# Side-chain replacements in a minibinder against NusG

The starting design is a 65-residue minibinder that rests two helices and a small sheet against its target, the transcription termination/antitermination protein NusG from Clostridia.

Target: MRKKWYVLFTKTGEEKKLKEAIEHIFPPDEVKPLIPRRRLMEKRQGKKIEVVRTLFPGYVFINTVMTEETYRSIKLMPVSAKLLMTDLEPAEVPPEEMKPILRLTSVSDVIGFSTGIRVGTKVKIIEGPLKDFEGIIIDVDSRKGRAKVMLDILNETKKVDLGLTVIKDIEKSKSI

Starting design: DALEDKIRELQDLKREADSDEDRSVIDQLIELYRNARDLGGRVEVMPDGSLVFRSKDGREMTLKR

This is the structural model for those sequences.
């Protein structure tokens, strides 16, 4: 039986608690949770700081074989969570929707900054999670250091920002 | 090989550029990867998305926003 991806929905900010509950209850080879996160630059009190934000607030992805036993065990967990359903069945995240998420989180559950350059009207990614993945980028805000990407989850389009630095200024090299 | 491929990619992008400002940035990137090839060392993506080349002998080159 092949493992598939599903979504548990919980309150925004409680994703880590839910993930920890899953890891406590299930062996990692039975139910594997994933909380995609992203590094962003935010301006706070006039200063730019790096923060880590959940990519999809309230979402915890799980990879499992959804047997009746596993479904019941998930339902009976002592945590506030809703397994997302389609037509009274657990809703599988289609592989084509999950592949971009897995690609972006392949190195780490925290999606780091990508680095790009402007060539004419386009931004080309030269390093980072968006390398060779420009097709999902729908907008670039070079000033805020963000690339807006479009992802589908269970036929719902999500537009989320990822960190992007577009190289424009050259800092002097130092020699030793 | 990977560094040569990156340099070649950047040279191709330079040909697509239509402003001197864009070409200048691409030239600096080419220099960064040529330094990695010629001096040894590596190019790192920093947490803020800047690129840093560090040579084996401790030299650094940084490209940033």
């Amino acid at each position: 039986m092949r493992k598939k991806w599903y979504v548990l929905f919980t309150k925004t900010g409680e994703e880590k608690k839910l993930k920890e509950a899953i890891e406590h209850i299930f062996p990692p080879d039975e139910v594997k949770p994933l909380i995609p996160r992203r590094r962003l630059m935010e301006k706070r009190q006039g200063k730019k700081i790096e923060v880590v934000r959940t990519l999809f607030p309230g979402y915890v992805f799980i990879n499992t074989v959804m047997t009746e036993e596993t479904y019941r065990s998930i339902k009976l967990m002592p945590v506030s969570a809703k397994l997302l359903m389609t037509d009274l069945e657990p809703a599988e995240v289609p592989p084509e929707e999950m592949k971009p998420i897995l690609r972006l989180t392949s190195v780490s559950d925290v999606i780091g900054f990508s680095t790009g350059i402007r060539v004419g009207t386009k931004v080309k990614i030269i390093e980072g999670p968006l390398k060779d993945f420009e097709g999902i980028i729908i907008d670039v805000d070079s000033r805020k250091g963000r690339a807006k990407v479009m992802l589908d989850i269970l036929n719902e389009t999500k537009k989320v920002d990822l960190g992007l630095t577009v190289i424009k200024d050259i800092e002097k090299s130092k020699s030793i | 090989d990977a560094l040569e491929d990156k340099i070649r990619e950047l040279q191709d992008l330079k040909r697509e550029a239509d402003s001197d400002e864009d070409r200048s940035v691409i030239d600096q990137l080419i220099e960064l990867y040529r330094n990695a090839r010629d001096l040894g060392g590596r190019v790192e993506v920093m947490p803020d998305g800047s690129l840093v080349f560090r040579s084996k002998d401790g030299r650094e080159m940084t490209l940033k926003r």

Binder helix 2 covers target I117, I126, I167 and I170, while strand 3 pairs with the target backbone at K168 and D169. Binder K6, Y33, V45 and L51 gather around target E127.

All structures and binding effects here come from computational prediction, not laboratory measurement. Each step makes a replacement in the reference, the best design so far. Residues belong to the binder unless marked as the target's.

## Step 1: G49E

Problem: Can glutamate stand in for the glycine in strand 2?

Solution: The replacement is computed to be strongly unfavorable. The backbone of G49 hydrogen-bonds to target T115, whereas the variant cannot be placed reliably. Such a close approach probably leaves little room for a charged side chain.

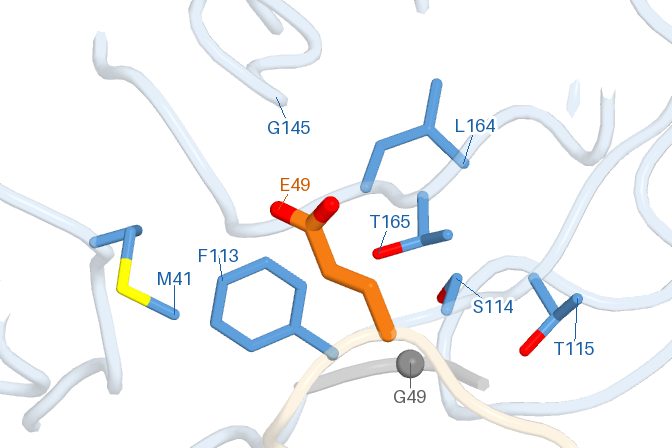
G49E overlaid on the earlier pose near target F113, T115 and T165, with the old residue gray, the new one orange and target residues blue. The close-ups each come from a single predicted structure, whose polar contacts are dashed; some don't hold up in repeat predictions, and the text doesn't count them.

## Step 2: V25T

Problem: What does a hydroxyl do at this helix 2 position?

Solution: The variant is predicted to bind more weakly. V25 lies against target I167 and K168, while threonine keeps only I167. The two are similar in shape, so the cost likely comes from bringing polarity into a hydrophobic contact.

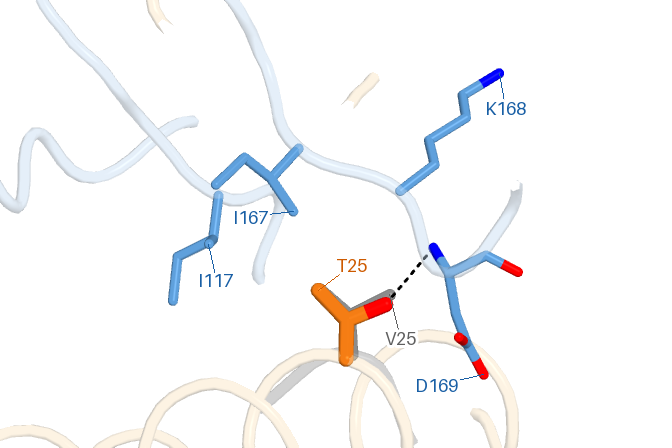
V25T beside target I167 and K168.

## Step 3: L13F

Problem: How does an aromatic ring fare in helix 1?

Solution: Predicted binding is about the same, so leucine stays. L13 touches target K124, and phenylalanine also reaches target I117 and V119. However, D22 loses its hydrogen bond to the backbone of target G120, which may cancel the gain.

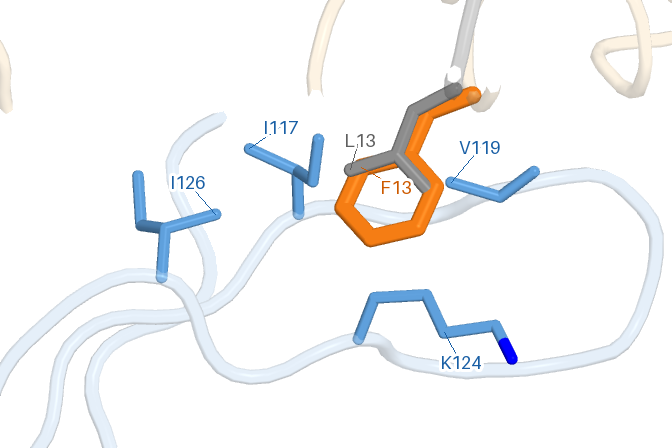
L13F with target I117, V119 and K124.

## Step 4: L51S

Problem: What follows when the leucine in strand 2 becomes serine?

Solution: This is a far poorer predicted binder. L51 rests on target T115 and E127, and with serine no dependable binding arrangement emerges. A small polar side chain presumably cannot supply leucine's nonpolar packing.

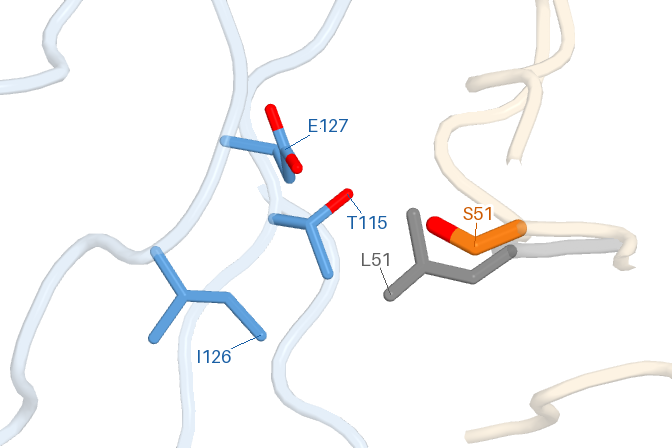
L51S near target T115 and E127.

## Step 5: K6L

Problem: Does it matter if this helix 1 lysine gives way to leucine?

Solution: The design is predicted to bind much more weakly. K6 forms a salt bridge with target E127 and a hydrogen bond to the backbone of target I126. Leucine can make neither, and the binder's placement becomes uncertain. Those bonds seem to outweigh any repulsion from nearby target K131.

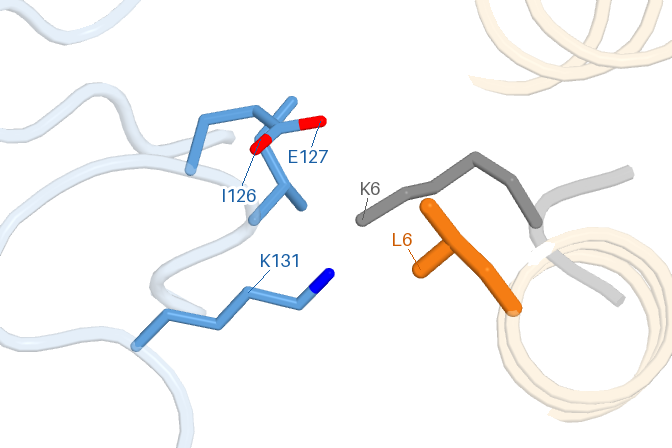
K6L with target I126, E127 and K131.

## Step 6: Q28N

Problem: What comes of shortening this amide in helix 2?

Solution: The variant is predicted to bind more tightly and becomes the reference. Both amides touch target I170. Elsewhere, M61 now meets that isoleucine too, and K64 stops packing against target E171. A shorter side chain may let the region settle differently, though the contacts leave the cause open.

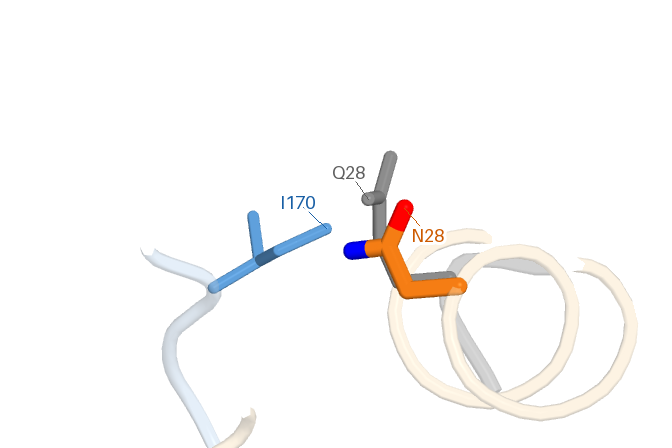
Q28N against target I170.

## Step 7: L51E

Problem: How does glutamate, longer than serine, do at position 51?

Solution: It is computed to be highly unfavorable. Leucine's packing on target T115 and E127 disappears, glutamate finds no lasting partner, and the binder sits differently. Together with serine, this suggests a need for hydrophobic bulk, and target E127 may also repel the new charge.

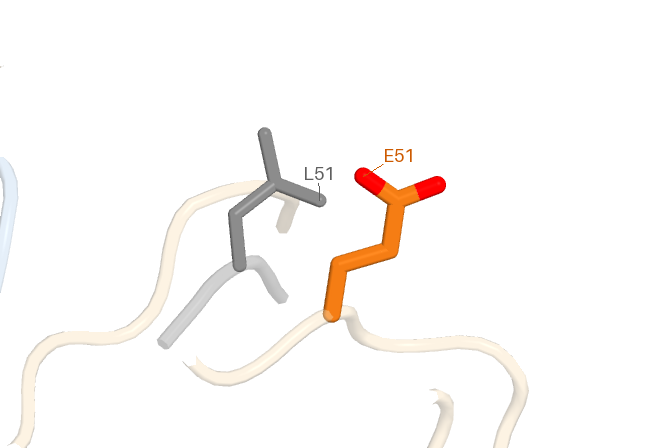
L51E, with the earlier binder overlaid on the variant's pose.

## Step 8: E60T

Problem: What happens with threonine in this part of strand 3?

Solution: Computed binding is essentially unchanged, and E60 remains. Both residues pair backbone to backbone with target S173. Threonine adds hydrogen bonding to that serine without evident benefit, so the shared backbone pairing may be what matters.

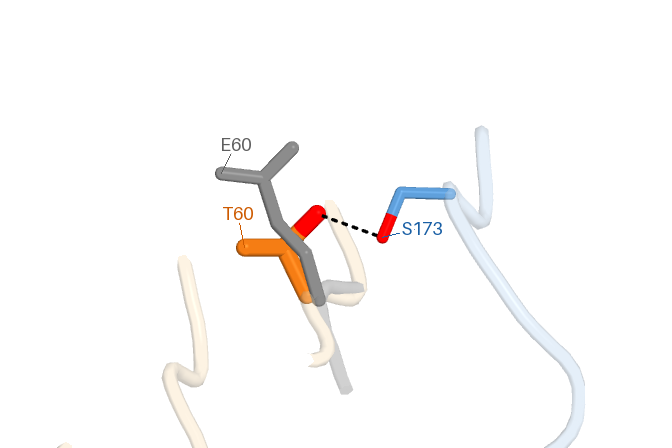
E60T alongside target S173.

## Step 9: Y33E

Problem: Can an acid take over from the tyrosine in helix 2?

Solution: The result is a much poorer predicted binder. Y33 lies against target E127 and hydrogen-bonds to it, whereas glutamate sets a like charge beside it. K6 also loses its bond to the backbone of target I126, suggesting that the disturbance spreads.

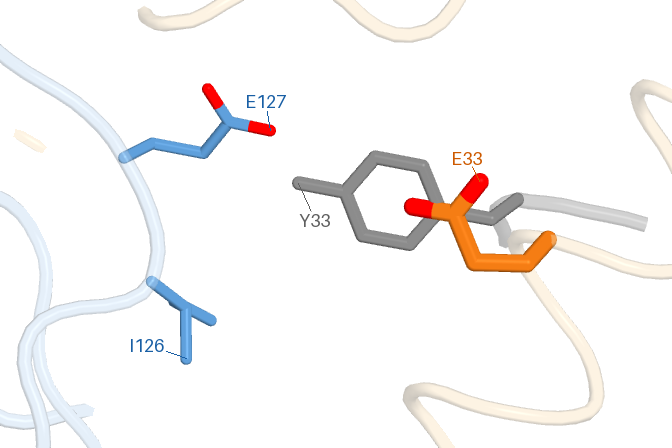
Y33E near target I126 and E127.

## Step 10: N28A

Problem: What if position 28 is trimmed to alanine?

Solution: The replacement is computed to be roughly neutral, and N28 is kept. Alanine still touches target I170, although M61 no longer does. Neither the amide nor that methionine contact therefore seems essential, and being shorter than glutamine may count for more.

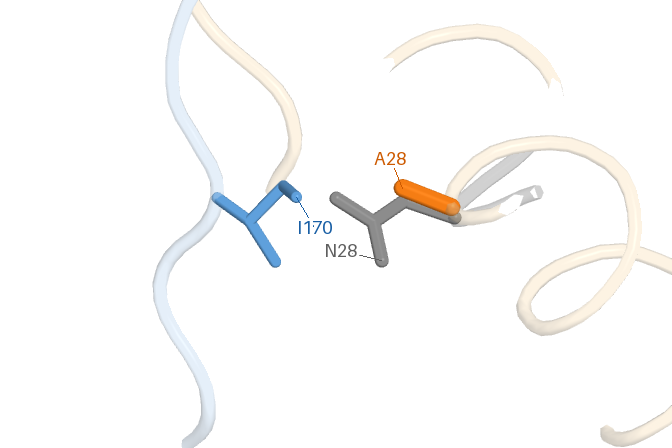
N28A beside target I170.

## Step 11: R65M

Problem: How does methionine serve as the binder's terminal residue?

Solution: The variant is predicted to bind more weakly. In the reference, R65 hydrogen-bonds to the backbone of target R143, despite the like charge of target K48 nearby. Methionine only rests against target R143. Losing the bond apparently costs more than removing the repulsion saves.

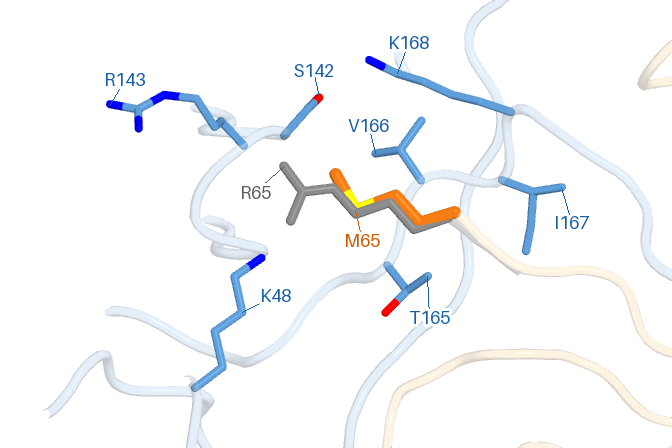
R65M with target K48, S142 and R143.

## Step 12: E9Y

Problem: What is the effect of exchanging this helix 1 acid for tyrosine?

Solution: Predicted affinity hardly moves, so E9 stays. Its salt bridge to target K131 gives way to glancing contacts with target K124, I126 and E134, while Y33 gains packing on target I126. The bridge is either dispensable or offset by these gains.

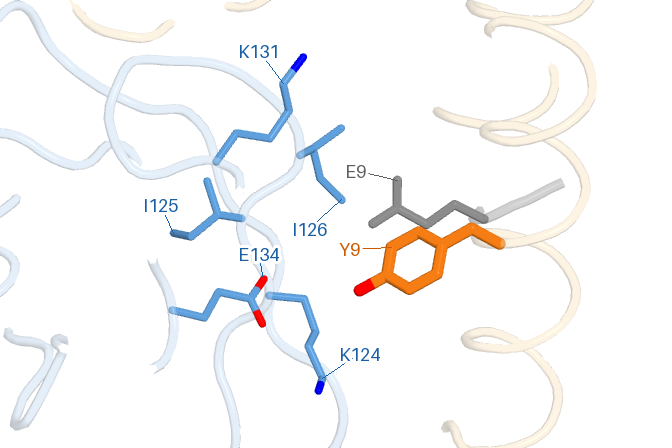
E9Y among target K124, I126, K131 and E134.

## Step 13: V45M

Problem: What does a longer hydrophobic side chain do in strand 1?

Solution: It gives a better predicted binder, which becomes the reference and retains N28. Valine touches target E127, and methionine extends to target G128 as well. Elsewhere, N35 and F53 meet target I176, and R59 meets target K174. Both the longer reach and this engagement of the target's tail may contribute.

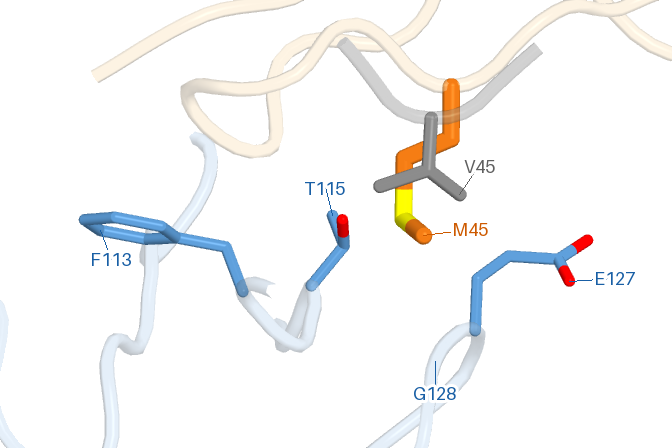
V45M with target E127 and G128.

## Step 14: L13F

Problem: How does phenylalanine fare with N28 and M45 in place?

Solution: Again, predicted binding is about level, and L13 remains. The ring adds target I117 and V119 to the contact with target K124, while D22 loses its bond to target G120. The same apparent trade thus occurs in both backgrounds.

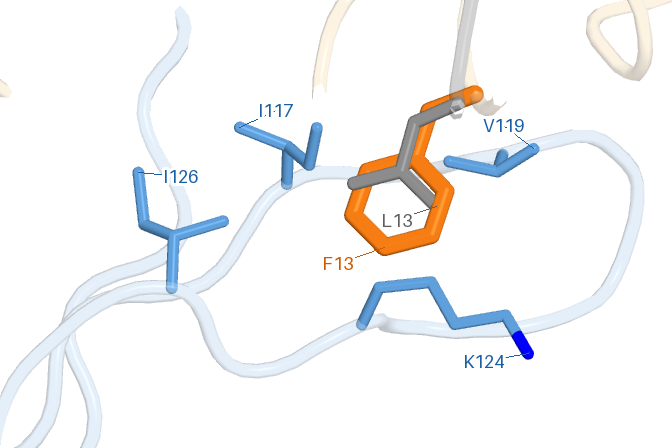
L13F beside target I117, V119 and K124.

## Step 15: E60P

Problem: What happens when proline enters strand 3?

Solution: The replacement is computed to be very unfavorable. Backbone pairing with target S173 vanishes, plausibly because proline lacks an amide hydrogen and distorts strands. The binder shifts, separating L29 from target I126, E31 from target K172 and N35 from target I176. New packing between L51 and target I167 does not compensate.

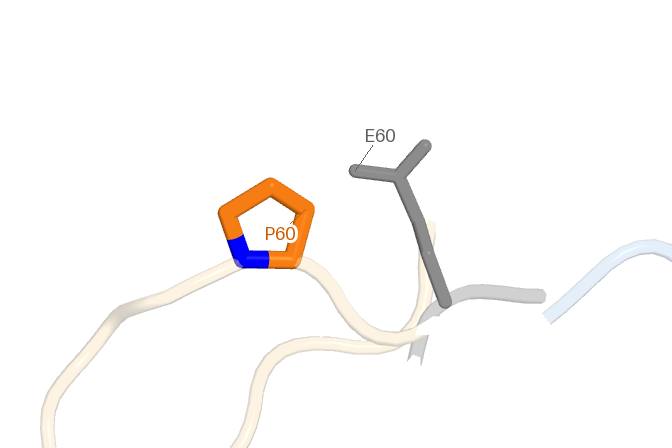
E60P, with the earlier binder superimposed on the variant's pose.

## Step 16: K64D

Problem: What does reversing a charge near the end of strand 3 do?

Solution: The design is predicted to bind far more weakly. Aspartate keeps the backbone pairing with target K168 and D169, but loses lysine's salt bridge to target E171 and its packing on target D169. N35 and F53 also leave target I176, and L51 leaves target E127. This acidic stretch of the target probably prefers a long, positive partner.

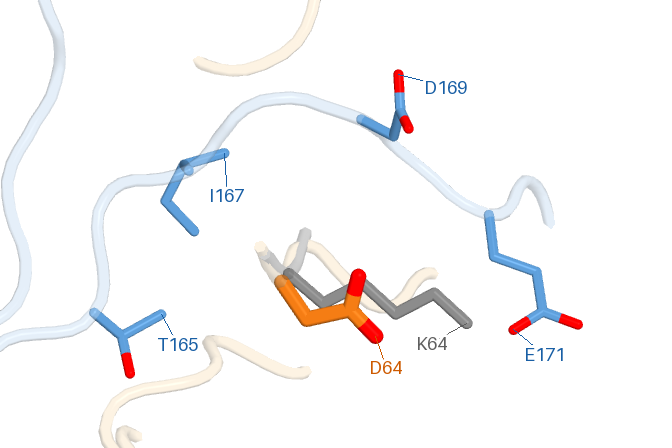
K64D near target D169 and E171.

## Step 17: E60T

Problem: How does threonine at position 60 behave alongside M45?

Solution: It makes no clear difference to computed binding and is not adopted. Backbone pairing with target S173 persists and a side-chain hydrogen bond joins it, while R59 loses contact with target I176. Unlike proline, threonine appears to preserve the strand.

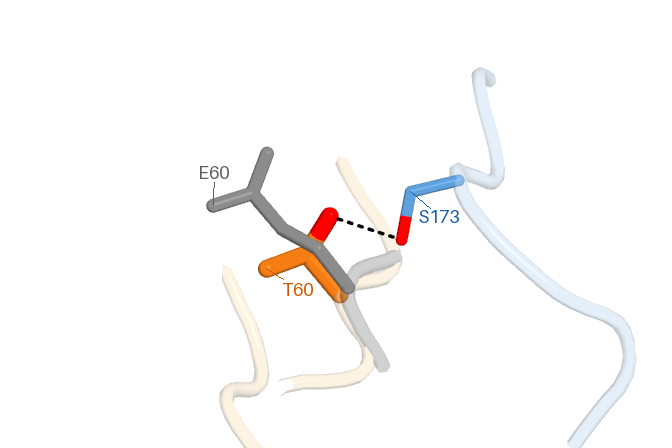
E60T next to target S173.

## Step 18: R15K

Problem: What follows from swapping one basic residue for another in helix 1?

Solution: Predicted binding stays much as it was, and R15 is retained. Neither side chain touches the target consistently and the charge is conserved, which likely explains the indifference.

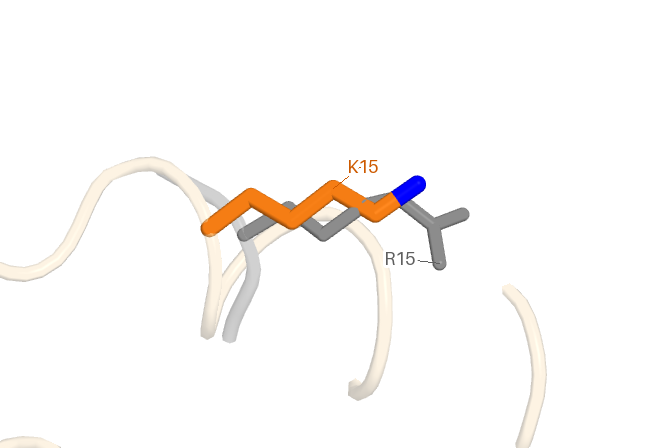
R15K in close-up.

## The final design: Q28N+V45M

The best design overall carries Q28N+V45M and is a better predicted binder than the start, with a confidently modelled interface.

Final design: DALEDKIRELQDLKREADSDEDRSVIDNLIELYRNARDLGGRVEMMPDGSLVFRSKDGREMTLKR

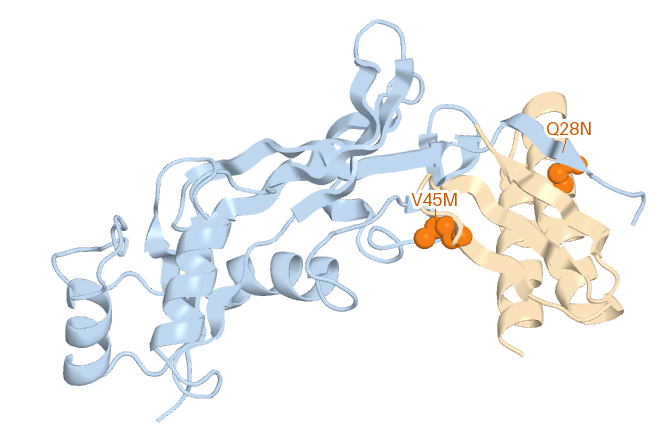
The final complex, with the target pale blue, the binder pale orange, and N28 and M45 as orange spheres.

## What this target wants from a binder

Around target E127, the predictions favor a positive residue at binder position 6, a hydrogen-bonding aromatic at 33, hydrophobic bulk at 51 and methionine over valine at 45. Glycine suits position 49, beside target T115. Along helix 2, they favor nonpolar valine at 25 against target I167, and something shorter than glutamine at 28 against target I170.

Strand 3 does best with its backbone free to pair with the target and lysine at 64 facing target E171, followed by arginine at 65. Positions 9, 13 and 15 tolerate the replacements tried, but extra contacts alone do not ensure tighter predicted binding.

The changes to avoid are acids at 33, 49, 51 or 64, polar residues at 25 or 51, hydrophobic substitutes for K6 or R65, and proline at 60.